User: The target is flavodoxin from the Terrabacteria group.

Target sequence: MSKITIVYWSGTGNTENIANLVAAGAREAGAEVTMLQPWDTNAEELAACEKIAFGCPAMGDEQLESEDFQPLWDSVKDQLKDKKIVLFGSYNWNSGEWMDLWAQEASQLGANLVADGLAILDSPEAGSDEEAAAKDLGAALAKA

Starting minibinder: KSMRMRIIEAYRPGLQEYVARFSALRRAGASEAELDALWEEMEADAVRQGYDPRILRVLVPASPYLNF

In silico complex, binder last:
């Protein structure tokens, strides 16, 4: 049985909505899912995880959230080589460029990006393609 | 947990509504003056709720905006 850790930052709830759908898709695929925010964990705990979904919205000039999420990412990123991960997050005024940059960084660090990073405009609506994509992301990580 | 996150939690219902309004203005091609006016409205609401409006700068260290 696959174990998945989802660690995410969300301010207004948009990325949290995506995280919940990723969890639902992973659980439907048979995974055991633990949901964490950055202050609930640390680099040592994340480095020990088999499969991780990271969630963070676009902030500032196409950057990760700077006060809680970025420090956690920086603390663990050099321990992600060959680790099975996915990336997700919300945006509301850009084109998803932060996700491209983030996925490129993760790939250059040697992480095993199981699927393309998922960037969703605002929040996934019920019945939408975005809702399905978020669930599919979780299922893909669970089956990897 | 950062100070930014503690402020977000305290002000979250108002923030969600303002984020949606900023997003709508951006998509409609609003001018910088229109975005500044909405920011001023948000600051005034923070004052009415008893917050120092400078605390909002912790939420948005660089304009514009504003997924949270």
């Amino acid at each position: 049985m696959s174990k998945i850790t989802i660690v995410y930052w969300s301010g207004t709830g948009n990325t949290e909505n995506i995280a919940n759908l990723v969890a639902a898709g992973a659980r439907e695929a048979g995974a055991e899912v633990t949901m964490l925010q950055p202050w609930d964990t640390n680099a040592e705990e994340l480095a020990a995880c088999e499969k991780i979904a990271f969630g963070c919205p676009a902030m500032g000039d196409e950057q990760l959230e700077s006060e809680d999420f970025q420090p956690l990412w920086d603390s663990v990123k050099d321990q992600l080589k060959d680790k099975k991960i996915v990336l997700f997050g919300s945006y509301n005024w850009n084109s998803g460029e932060w996700m491209d940059l983030w996925a490129q960084e993760a790939s250059q660090l040697g992480a095993n990006l199981v699927a393309d990073g998922l960037a969703i405009l605002d929040s996934p609506e019920a019945g939408s393609d975005e809702e399905a994509a978020a669930k599919d992301l979780g299922a893909a990580l669970a089956k990897a | 947990k950062s100070m930014r996150m503690r402020i977000i939690e305290a002000y979250r219902p108002g923030l969600q509504e303002y984020v949606a309004r900023f997003s709508a203005l951006r998509r409609a091609g609003a001018s910088e003056a229109e975005l500044d006016a909405l920011w001023e409205e948000m600051e005034a609401d923070a004052v009415r709720q008893g917050y120092d409006p400078r605390i909002l700068r912790v939420l948005v260290p660089a304009s514009p905006y504003l997924n949270f």

Expert: All structures and binding outcomes discussed here are computational predictions, not assay measurements.

User: What does the first design, R to K at position 4, do?

Expert: It is predicted to be neutral, so the starting binder remains the parent sequence, on which the next design is built. The binder's K4 keeps the salt bridge to target E65 and the contact with E67, but loses arginine's hydrogen bond to S66. Elsewhere, binder R27 lets go of target L121 and D122. A long, positive side chain of either kind seems to suit the acidic patch around E65.

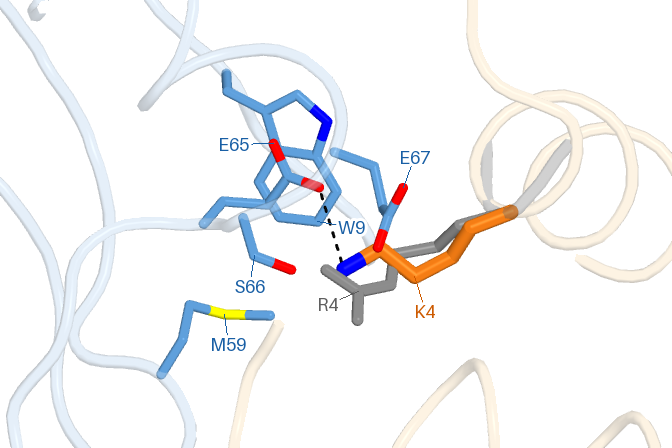
R to K at position 4 near target E65, S66 and E67, with the old side chain gray, the new one orange and target residues blue. Each close-up shows one of several predicted models, with close polar atoms joined by dashes; the discussion ignores those that don't recur across predictions.

User: What about K to W at position 1 with V to Y at position 19?

Expert: The pair is expected to reduce affinity and is dropped. In the parent sequence, K1 rests against target W39 and V19 against target T12. With both aromatics present, the binder cannot be placed reliably, so there are no new contacts to show which substitution is responsible.

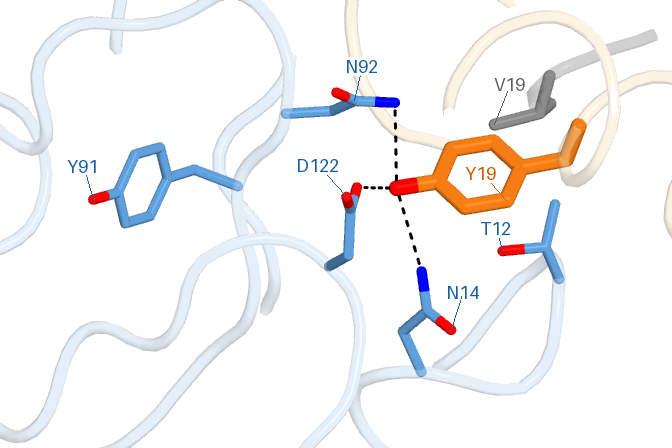
V to Y at position 19, with target T12, N14 and N92.

User: And F to L at position 68?

Expert: This is predicted to boost binding, and the design becomes the parent sequence. Like phenylalanine, the binder's terminal L68 nestles among target W9, G11, T12 and M59, making backbone hydrogen bonds to G11 and T12. Binder V19 loses its contact with T12, and binder N67 its hydrogen bond to target N92. The smaller, nonaromatic side chain may fit more comfortably, though the contacts show no obvious gain.

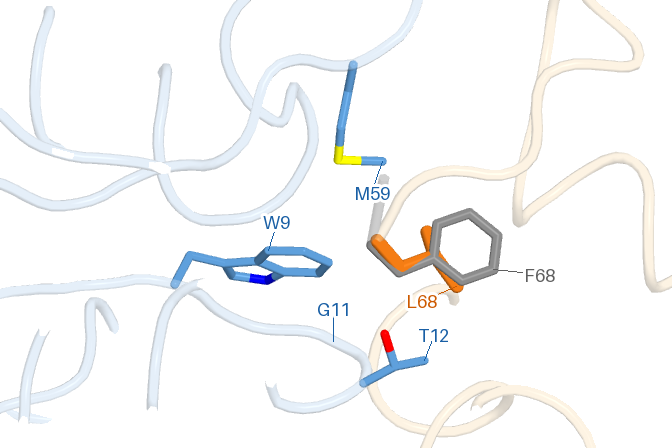
F to L at position 68, among target W9, G11, T12 and M59.

User: How does R to I at position 27 fare?

Expert: It is computed to be unfavorable, so R27 stays. From the binder's first helix, arginine reaches target L121 and forms a salt bridge with D122, whereas the short, uncharged isoleucine makes no lasting contact. Binder L68 also loses its backbone bonds to target G11 and T12, and binder S23 parts from target N92, so the cost may extend beyond the salt bridge.

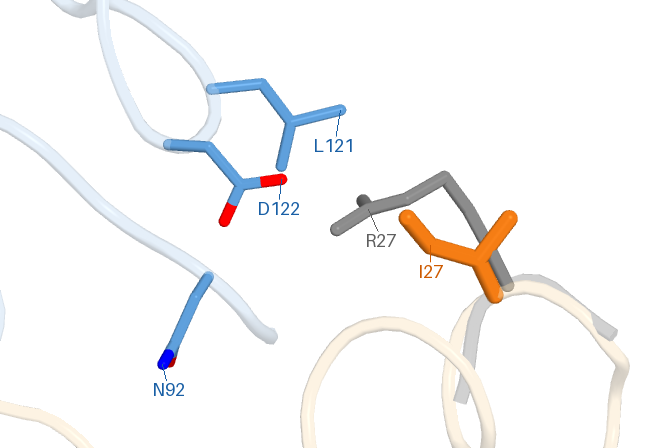
R to I at position 27, with target N92, L121 and D122.

User: Next is Q to L at position 16 with R to W at position 26.

Expert: Together they are expected to hurt, and neither is kept. Binder L16 still touches target T12 but cannot make glutamine's hydrogen bond to its backbone. Binder W26 lies against target W93, as arginine does, and also reaches N94. The lost hydrogen bond or lost positive charge might outweigh the added packing, but the two effects cannot be separated.

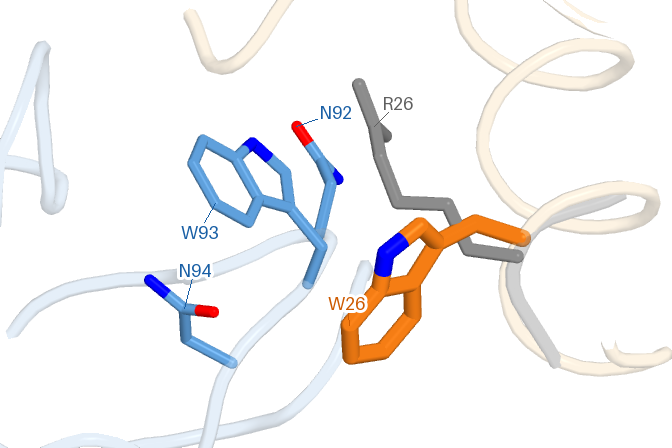
R to W at position 26, beside target N92, W93 and N94.

User: What happens with A to D at position 62?

Expert: The substitution is predicted to be deleterious and is discarded. Neither residue at this binder loop position steadily touches the target. Binder V19 and N67 actually gain contacts, with target T12 and W93 respectively, so contacts do not explain the result. Adding negative charge near an acidic target is one possible cause.

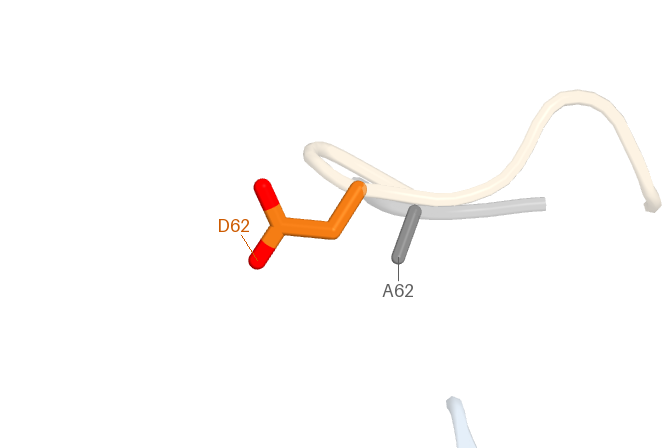
A to D at position 62, with no target residue close enough to draw.

User: And N to L at position 67?

Expert: It is predicted to diminish binding, so the parent sequence stands. Binder N67 hydrogen bonds to the backbone of target A58 and sits against Y91 and N92. Leucine instead meets target W9 and M59, with its backbone bonding to T12. Other links disappear, including binder L66 to target N92 and binder S23 to target D122. The polar asparagine may help hold the binder's tail in position.

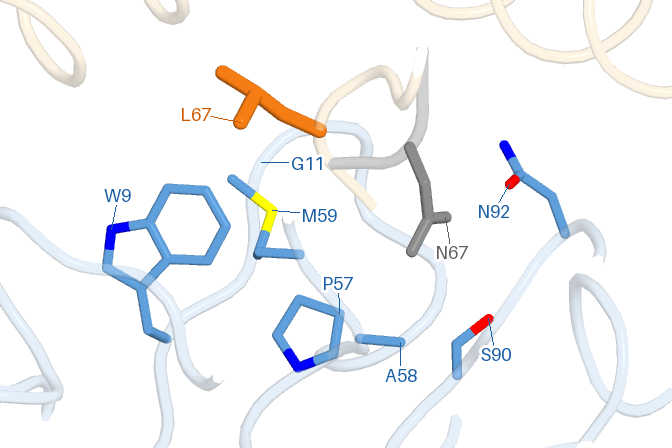
N to L at position 67, with target W9, A58, M59 and N92.

User: What does R to H at position 4 do?

Expert: Histidine is expected to reduce affinity and is not adopted. Binder H4 keeps only the contact with target E67, giving up the E65 salt bridge, the S66 hydrogen bond and the contact with M59. Histidine is shorter and mostly uncharged. Since lysine preserves the salt bridge and is tolerated, a positive charge that reaches E65 seems to be what counts.

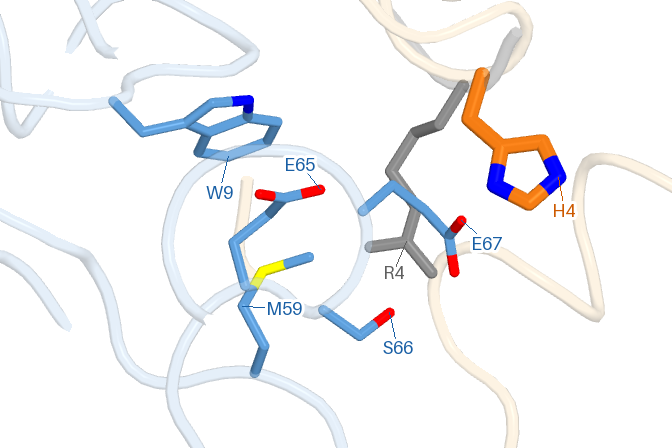
R to H at position 4, near target M59, E65, S66 and E67.

User: How about M to I at position 5?

Expert: This is computed to be highly unfavorable, and M5 stays. Both binder residues touch target W9 and W39, but with isoleucine, binder L68 loses its packing against target W9, G11 and M59. Isoleucine branches close to the backbone and may fit the tryptophans less well than flexible methionine, disturbing the tail that shares W9.

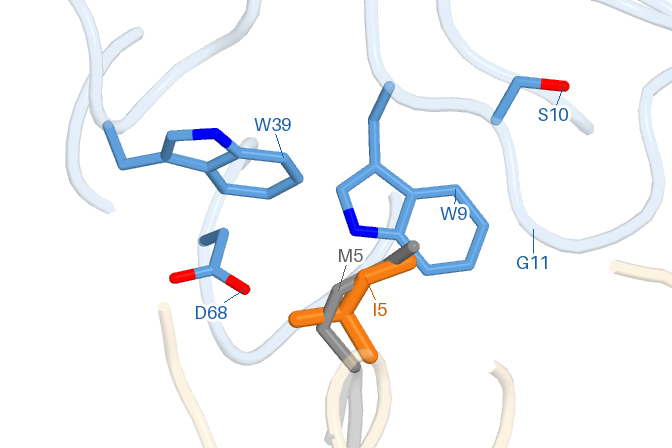
M to I at position 5, beside target W9 and W39.

User: The next design combines L to A at position 15 with L to R at position 68.

Expert: It is expected to hurt severely and is set aside. Binder L15 only grazes target T12, while L68 is lodged among target W9, G11, T12 and M59. Neither replacement holds a contact. The binder shifts, and its S2 leaves target E67 and D68, although its R4 and R12 find new partners. A charge in leucine's largely nonpolar site is a plausible cause, but position 15 may contribute.

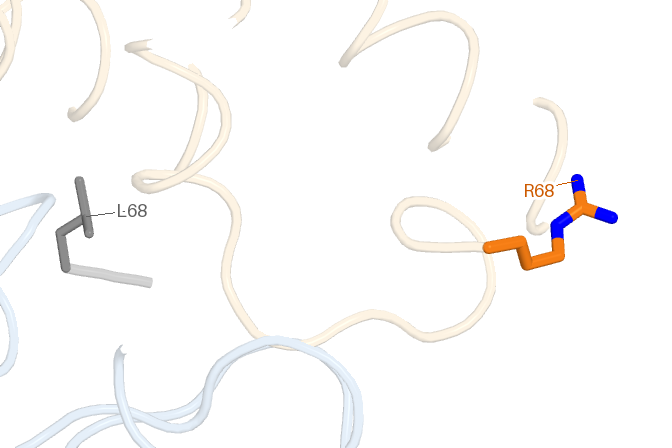
L to R at position 68, with the old binder laid onto the new pose and no target residue close enough to draw.

User: What about V to Q at position 19?

Expert: Glutamine is expected to enhance affinity and joins the parent sequence. Binder V19 merely brushes target T12, N14 and N92, whereas Q19 settles against T12 and hydrogen bonds to it. Binder N67 also gains contact with target W93, while binder S23 loses target N92. A longer, polar side chain appears better matched to this polar loop.

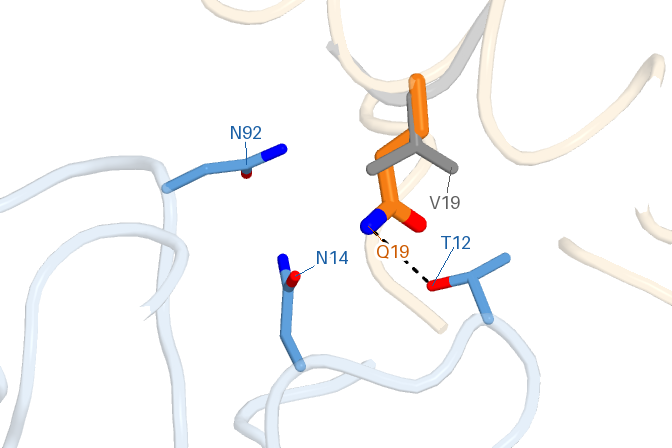
V to Q at position 19, with target T12, N14 and N92.

User: And G to L at position 14 with I to K at position 55?

Expert: The pair is predicted to be beneficial, and both are carried forward. Neither binder position engages the target before or after. Binder S23 regains target N92 and binder L68 loses its packing against target T12, which hardly explains the result. Replacing glycine could steady the first helix, and lysine in the third could complement the target's negative charge, but neither substitution is tested alone.

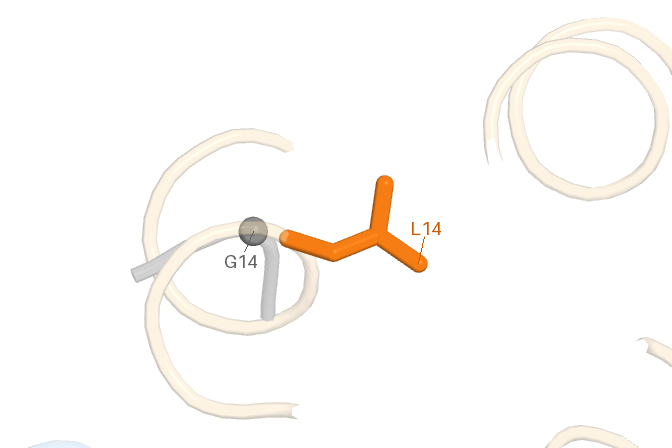
G to L at position 14, with no target residue near enough to show.

User: What follows from N to E at position 67 with L to M at position 68?

Expert: Predicted binding is about the same, so the parent sequence is retained. Binder E67 gives up asparagine's hydrogen bonds to target A58 and S90, lying against A58, M59 and W93, close to the like charge of target E62. Binder M68 keeps target W9 and M59 and touches G11 and T12, but its backbone now bonds to N92 instead. Binder Q19 and S23 gain hydrogen bonds, while binder Y65 and L66 lose contacts. The gains and losses may cancel.

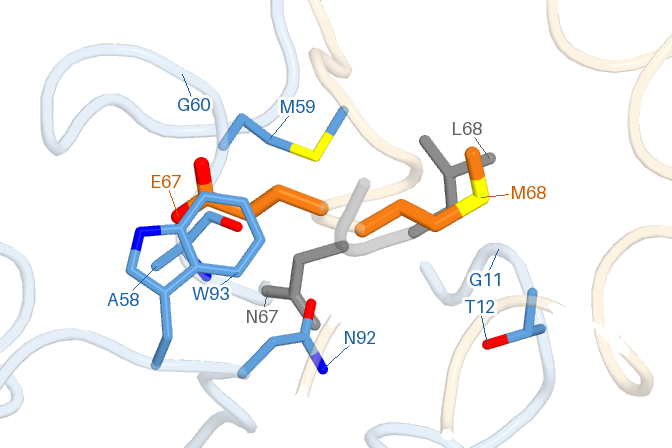
N to E at position 67 and L to M at position 68, with target G11, T12, A58, M59, N92 and W93.

User: How does R to A at position 48 with V to Y at position 58 do?

Expert: This design is predicted to be neutral and is not kept. Binder position 48, in the second helix, has no stable target contact either way. Unlike valine, binder Y58 hydrogen bonds to target E67, as the backbone of binder R4 now does, with no evident benefit.

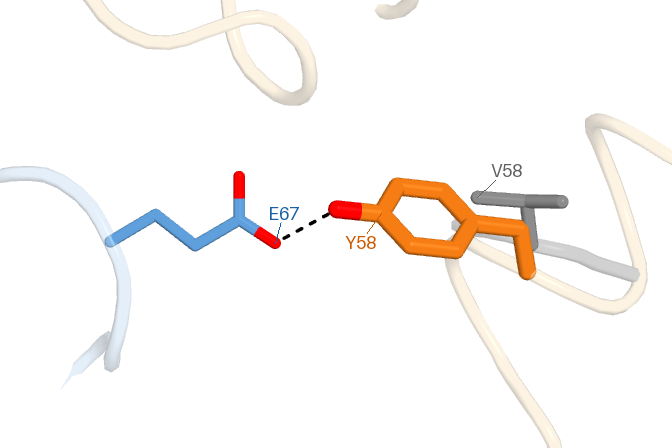
V to Y at position 58, beside target E67.

User: Suppose V to Y at position 58 comes with E to R at position 41 instead?

Expert: Affinity is expected to stay much the same, and the parent sequence is unchanged. Binder position 41 engages the target with neither charge. Binder Y58 only skims target E67 here, though the backbone bond from binder R4 to E67 appears again.

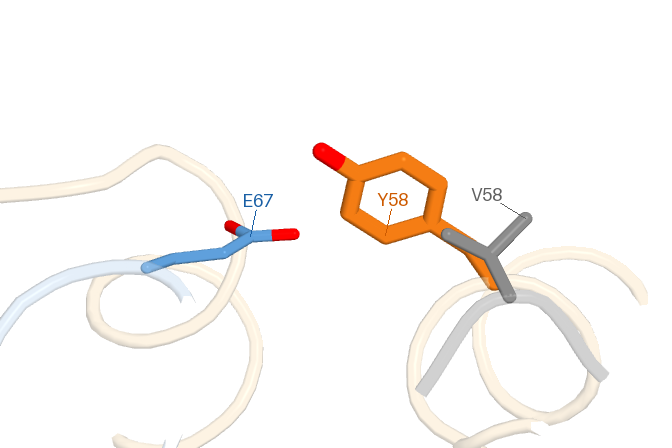
V to Y at position 58, shown with target E67.

User: And V to Y at position 58 alone?

Expert: It too is computed to be neutral, so valine stays. Tyrosine again adds a hydrogen bond to target E67, as does the backbone of binder R4. Such bonds may do little more than replace those the glutamate would make with water.

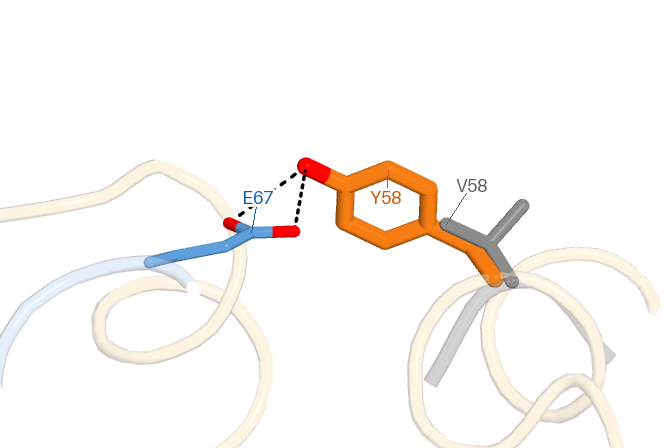
The single substitution V to Y at position 58, near target E67.

User: What about R to A at position 48 alone?

Expert: It is expected to neither help nor hurt, and is not carried forward. Neither side chain holds on to the target. Binder A62 gains a backbone hydrogen bond with target G60, and binder L68 regains packing against target T12, so added contacts again bring no predicted gain.

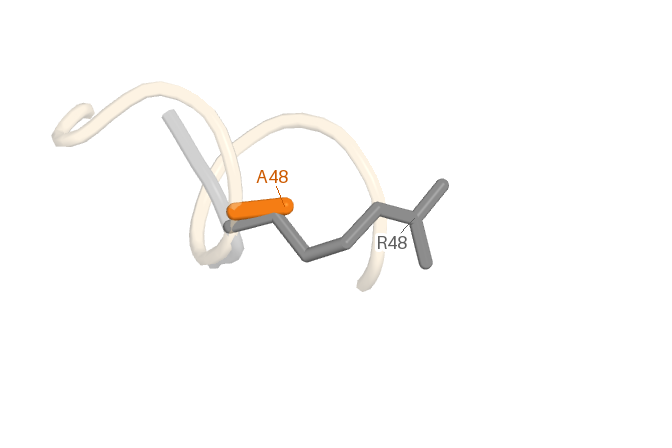
R to A at position 48, with no target residue close enough to draw.

User: How about K to V at position 1 with Q to R at position 16?

Expert: The combination is predicted to diminish binding and is dropped. Binder V1 still touches target W39, and binder R16 keeps glutamine's contact with target T12 and the hydrogen bond to its backbone. Binder L68 even gains packing against T12. The contacts do not account for the decline or single out either substitution.

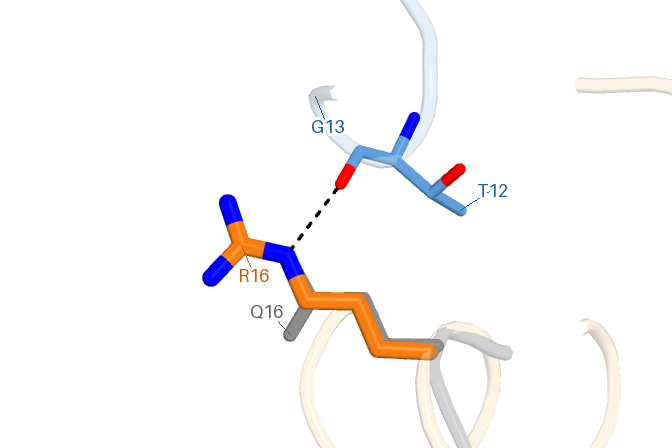
Q to R at position 16, beside target T12 and G13.

User: Which design is best overall?

Expert: The best carries F to L at position 68, V to Q at position 19, G to L at position 14 and I to K at position 55. It is predicted to bind far better than the starting binder, with a confidently modelled interface.

Final sequence: KSMRMRIIEAYRPLLQEYQARFSALRRAGASEAELDALWEEMEADAVRQGYDPRKLRVLVPASPYLNL

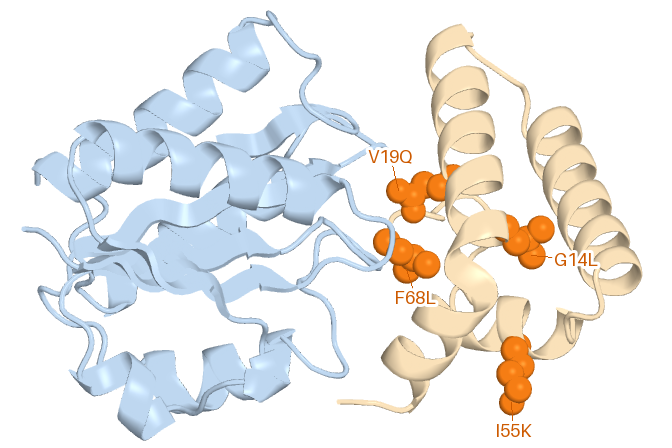
The whole final complex, with the target pale blue, the binder pale orange and side chains that differ from the start as orange spheres.

User: What does this target want from a binder?

Expert: The predictions favor an interface carried by the binder's first helix and its C-terminal tail. On the helix, they favor a long positive side chain at position 4 for target E65, methionine at 5 for target W9 and W39, glutamine at 19 for target T12, and arginine at 27 for target D122. Binder K1, Q16 and R26 meet target W39, T12 and W93 respectively and seem worth keeping, though that evidence comes only from paired substitutions.

In the tail, they favor leucine over phenylalanine at 68, against target W9 and M59, and asparagine at 67, bonding to the backbone of target A58 and S90. Glutamate at 67 with methionine at 68 is tolerated. Away from the interface, binder L14 and K55 are favored as a pair.

The predictions argue most strongly against isoleucine at 5, and against arginine at 68 combined with alanine at 15. They also disfavor histidine at 4, isoleucine at 27, aspartate at 62, leucine at 67, and large aromatics at 1 and 19 together.